Biochemist: The target is a bacterial Hcp1 family type VI secretion system effector.

Target sequence: MASDIFLQIDGIKGESTDKDHSEWIEVLSFNWGVSQMASGSASSAGGGSTQRADFQDLSIVKELDSSSTLINKACWGGQHIDKVVLELNRAAGDKRQKYMEYKMENVIISSVSIGGGGGGIPTESVTFNYGKLTTTYTKQARKGGGGSGEVPAGWNLEENVHI

Starting minibinder: HESEEERRRRELREKWRTELRREFEREFRERREEFRREGGRGNEHQEAFRFMLRFFERHGMGNFSDYQEEFREAYQFMRRVVAQ

Structural biologist: Every structure and outcome here is a computed prediction, plausible but untested by experiment.

Biochemist: The first candidate mutates the binder with F64->D + R72->D. Loop residue F64 rests on target H80 and N106, and R72 in helix 4 on target G77. What happens?

Structural biologist: It greatly underperforms the starting design, our reference, in silico. No reliable pose emerges. Short, charged aspartates probably cannot replace that packing, though neither can be blamed individually.

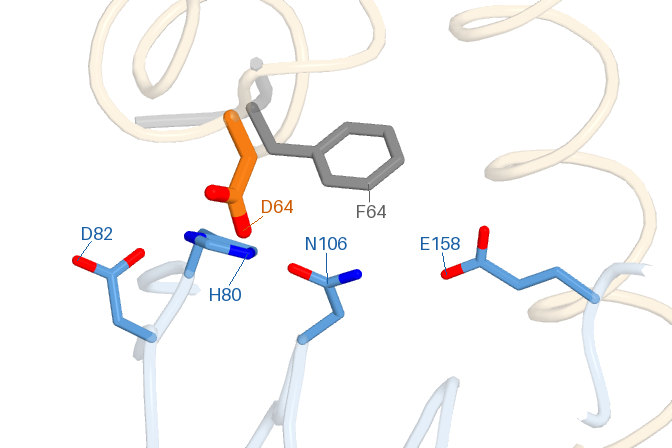
F64->D overlaid on the reference pose near target H80 and N106, with the old side chain gray, the new one orange and target residues blue. Throughout, dashed lines are the polar contacts of just the one model drawn; a bond that most other predictions lack is treated as absent in the text.

Biochemist: What about Q46->L + R50->M + Q76->T? In helix 3, Q46 hydrogen-bonds to the target's F55 backbone and R50 lies against its L157. Q76 in helix 4 grazes target W76 and G77.

Structural biologist: The modelled interface deteriorates sharply, leaving the binder's placement uncertain. Leucine cannot make glutamine's side-chain hydrogen bond, but any of the mutations could be responsible.

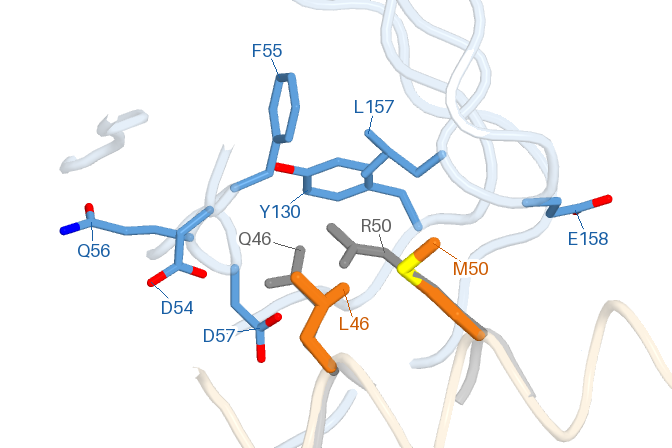
Q46->L + R50->M overlaid on the reference pose, near target F55 and L157.

Biochemist: And E57->Y + F71->L? E57 in helix 3 sits near target E158 and E159, while F71 in helix 4 leans on target H80.

Structural biologist: This underperforms badly in silico, with no dependable complex. Removing a negative charge there should help, so tyrosine may fit poorly, the F71 ring may be missed, or both.

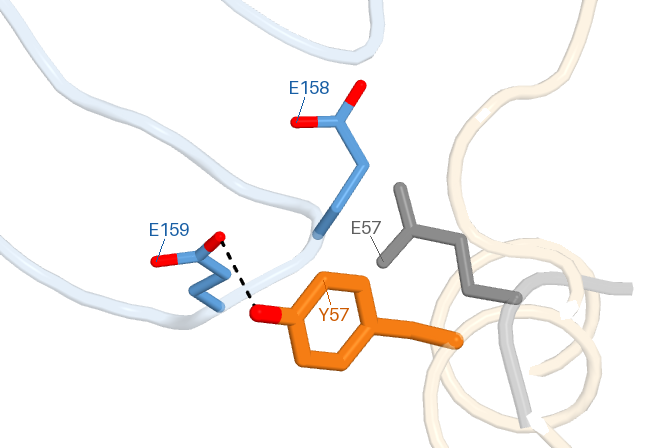
E57->Y beside target E158 and E159.

Biochemist: How does Q46->V + R50->I + F71->T fare? The old residues touch target F55, L157 and H80, respectively.

Structural biologist: The modelled interface deteriorates severely, and no new contacts can be trusted. All the replacements are shorter and beta-branched, which may cost both reach and helix stability.

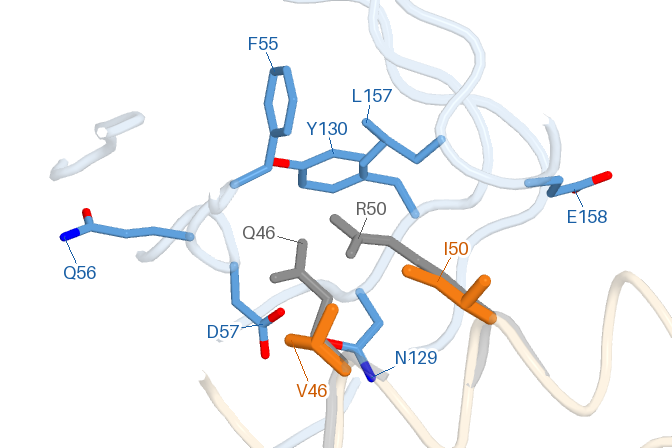
Q46->V + R50->I overlaid on the reference pose, near target F55, Y130 and L157.

Biochemist: Next is N43->G + Q46->M + Y75->W. Loop residue N43 hydrogen-bonds to target D54, Q46 to the target's F55 backbone, and Y75 in helix 4 covers target G78 and I108.

Structural biologist: It underperforms in silico and finds no convincing pose. Glycine might loosen the loop, or tryptophan crowd its site, but the effects cannot be separated.

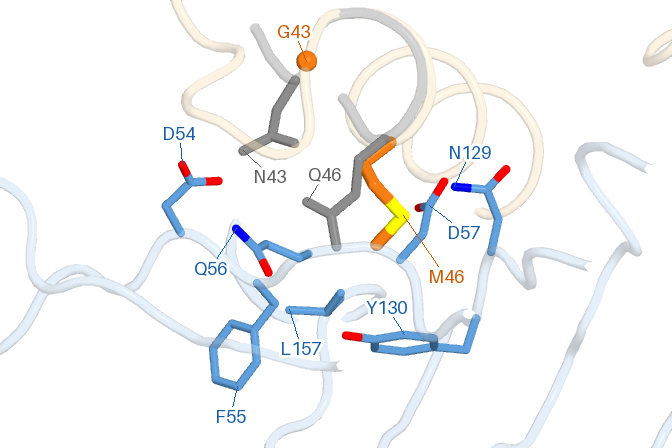
Q46->M + N43->G near target D54, F55 and D57.

Biochemist: What of E38->R + E57->R? E38 in helix 2 makes no lasting target contact, and E57 faces the target's like-charged E158 and E159.

Structural biologist: The modelled interface improves, and this becomes the reference. R57 forms a salt bridge with target E158, although binder N43 loses its bond to target D54. Turning repulsion into attraction is the likely reason, though R38, still without a partner, could contribute.

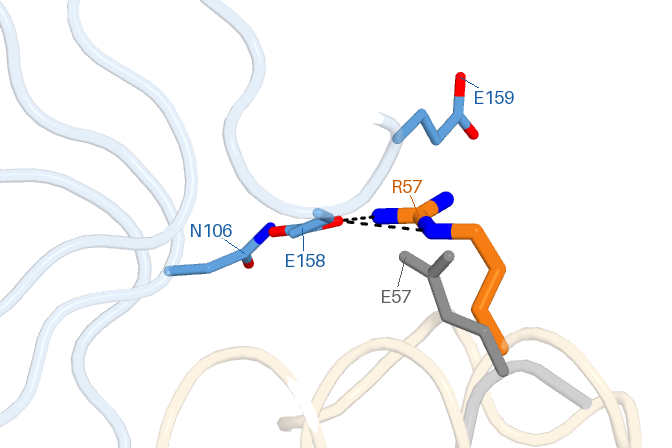
E57->R beside target E158 and E159.

Biochemist: Then K15->R + L53->I + Y75->R? K15 in helix 1 has no regular partner, L53 in helix 3 touches target E158, and Y75 lies over target G78 and I108.

Structural biologist: In silico it underperforms by a wide margin, with no settled pose. Arginine may suit that nonpolar patch poorly, and isoleucine's branching could also disturb the packing.

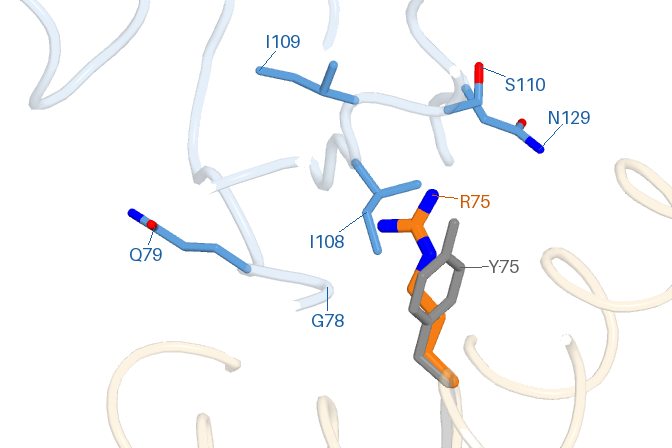
Y75->R overlaid on the reference pose, near target G78 and I108.

Biochemist: How about F35->Y + F71->L? F35 in helix 2 has no consistent target contact, and F71 meets target H80.

Structural biologist: The modelled interface deteriorates. Y35 stays unengaged and L71 still reaches H80. Binder Q46 even gains a bond to the target's Y130 backbone, and R57 nestles against target E158, so the contacts don't explain the decline.

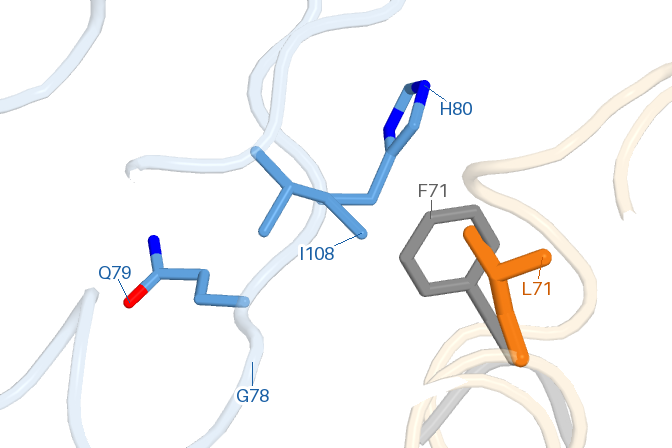
F71->L near target H80 and I108.

Biochemist: And E47->L alone? E47 lies in helix 3, without any persistent target contact.

Structural biologist: It outperforms the reference in silico and is carried forward. L47 has no stable partner either, so contacts offer no explanation. Leucine might stabilize the helix, or shedding negative charge might suit this acidic site.

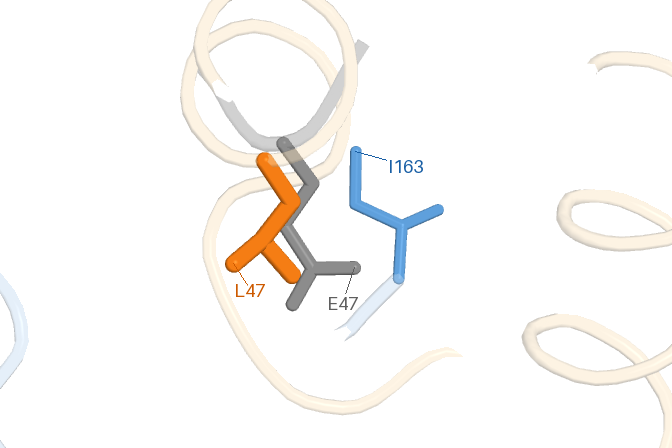
E47->L with target I163.

Biochemist: What comes of R31->W + R50->H? R31 in helix 2 has no regular target partner, while R50 rests against target L157.

Structural biologist: The modelled interface improves, and both mutations stay. H50 keeps the L157 contact and hydrogen-bonds to the target's Y130 backbone. Binder N43 gains a bond to target D57, and binder F49 reaches target N106. Histidine's compact polar ring seems well suited, although W31, which remains unengaged, may help indirectly.

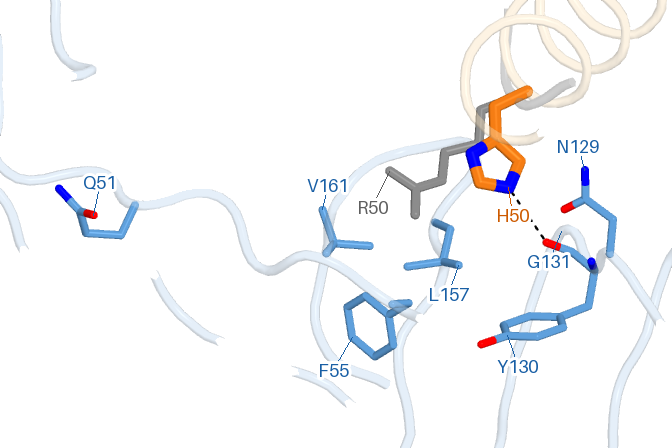
R50->H near target Y130 and L157.

Biochemist: What does F49->L do? F49 in helix 3 spans target N106, I108, N129 and Y130.

Structural biologist: This candidate underperforms in silico. L49 loses N106 but keeps the rest, and binder Q46 loses its bonds to target F55 and D57. Binder N43, Q46 and F71 gain other contacts, so the smaller side chain may shift the pose at the expense of Q46's hydrogen bonds.

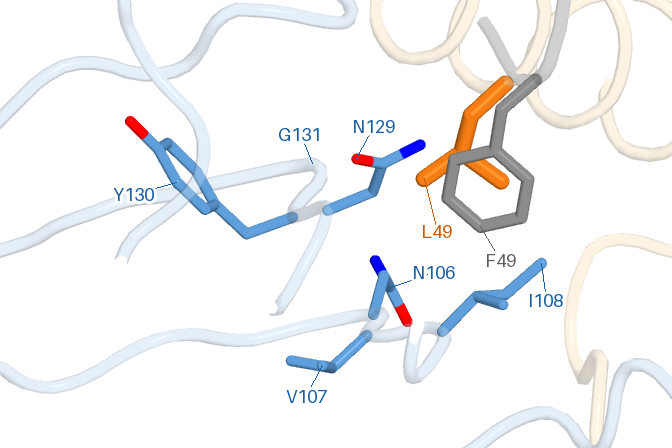
F49->L among target N106, I108, N129 and Y130.

Biochemist: Now H45->S + R72->Q + V82->L. H45 in helix 3 brushes target N129. In helix 4, R72 touches target G77 and V82 has no lasting contact.

Structural biologist: It outperforms the reference in silico and replaces it. S45 hydrogen-bonds to N129, Q72 lies along target G77, G78 and Q79, and binder Q76 bonds to the G77 backbone. L82 gains no partner. Smaller polar side chains may allow a closer fit, but no single mutation can take the credit.

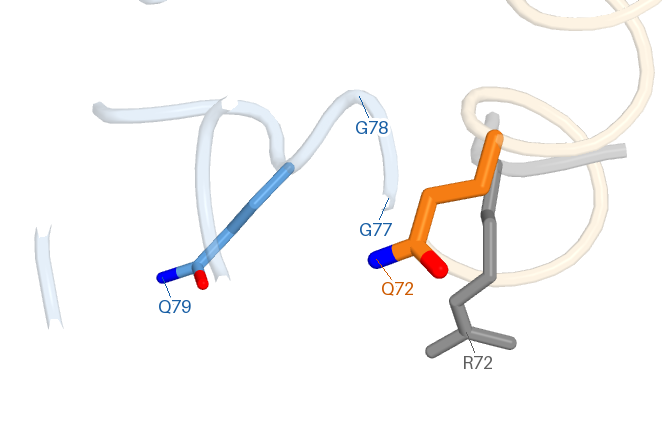
R72->Q along target G77, G78 and Q79.

Biochemist: And F64->Y, where the loop phenylalanine sits on target H80 and N106?

Structural biologist: The modelled interface is essentially unchanged in quality, so the reference stands. Y64 keeps that packing and hydrogen-bonds to target E158, which binder R57 now presses against. Binder F49 loses target N106, perhaps offsetting the gain.

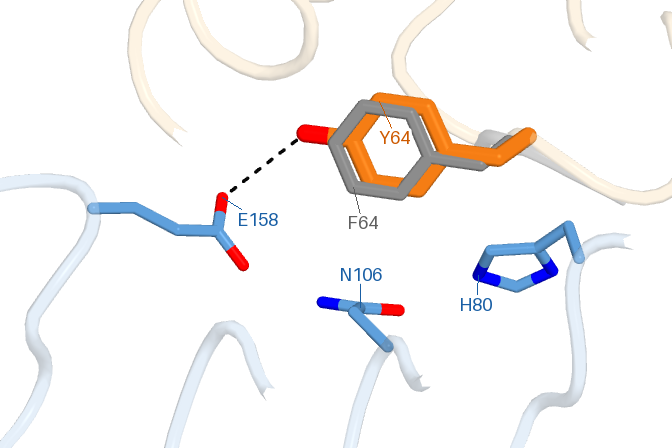
F64->Y near target H80, N106 and E158.

Biochemist: What about Q46->M + F49->L + F64->Y? Q46 now lies against target N129 and Y130, bonding to the latter's backbone. F49 touches those plus target N106 and I108, and F64 touches target H80 and N106.

Structural biologist: The modelled interface improves, giving a new reference. M46 keeps the packing without the bond, L49 gives up N106, and Y64 again bonds to target E158. Binder L53, R54 and Q68 pick up target N106, V161 and Q79, respectively. Neither L49 nor Y64 helps alone, so context appears to matter. Perhaps flexible methionine, needing no hydrogen bond, accommodates the smaller leucine.

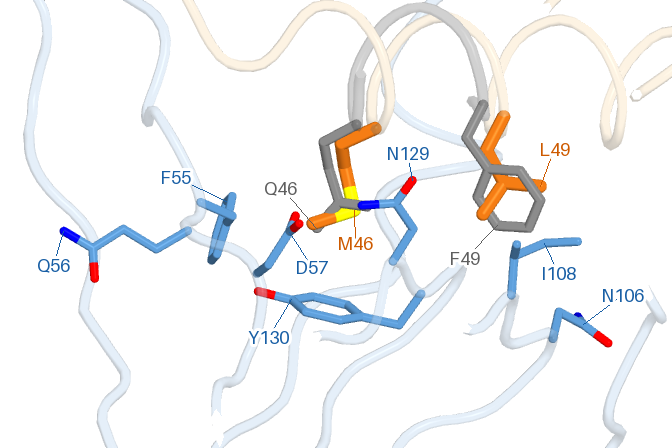
Q46->M + F49->L near target I108, N129 and Y130.

Biochemist: And M46->F + R54->I + Q72->T? M46 meets target N129 and Y130, R54 in helix 3 meets target V161, and Q72 follows target G77 through Q79.

Structural biologist: It underperforms heavily in silico, and the binder cannot be placed reliably. A rigid ring may crowd position 46, while the beta-branched replacements may fall short of their partners.

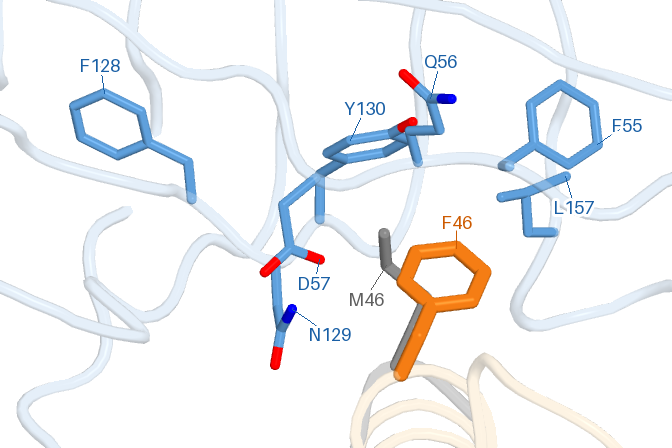
M46->F overlaid on the reference pose, near target F55, N129 and Y130.

Biochemist: Which design comes out best overall?

Structural biologist: The one carrying R31->W + E38->R + H45->S + Q46->M + E47->L + F49->L + R50->H + E57->R + F64->Y + R72->Q + V82->L. It far outperforms the start in silico, with a confidently predicted interface.

Final sequence: HESEEERRRRELREKWRTELRREFEREFREWREEFRRRGGRGNESMLALHFMLRFFRRHGMGNYSDYQEEFQEAYQFMRRVLAQ

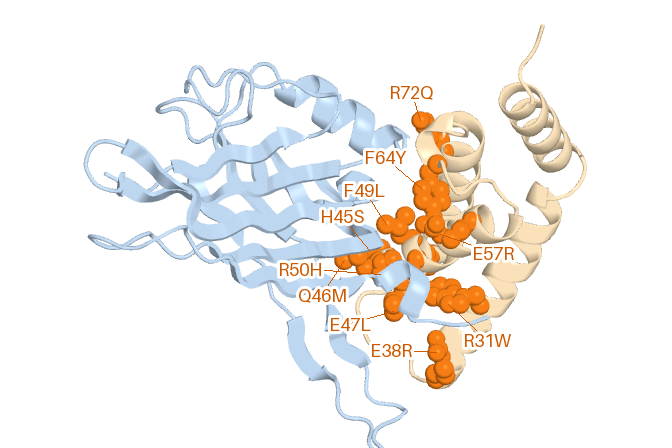
The final complex, with the target pale blue, the binder pale orange and side chains that differ from the start as orange spheres.

Biochemist: So what does this target want from a binder?

Structural biologist: The predictions favor nonpolar packing bordered by hydrogen bonds. In binder helix 3, M46 and L49 cover the target patch of I108, N129 and Y130, a pairing favored in combination with Y64. Compact, polar H50 bonds to the target's Y130 backbone, L53 lies against target N106 and E158, and positive R57 pairs with target E158 and E159.

The binder's aromatic Y64, F71 and Y75 cover the target surface around G78, H80, N106 and I108. Polar binder residues secure the edges: N43 at target D54, F55 and D57, S65 at target H80 and D82, and Q68, Q72, Q76 and R79 along target C75 through H80.

The predictions argue against acidic residues facing target E158 and E159, losing the rings at binder positions 64, 71 and 75, and beta-branched replacements on the contacting helix faces. Those warnings come from combined mutations, so each remains an inference.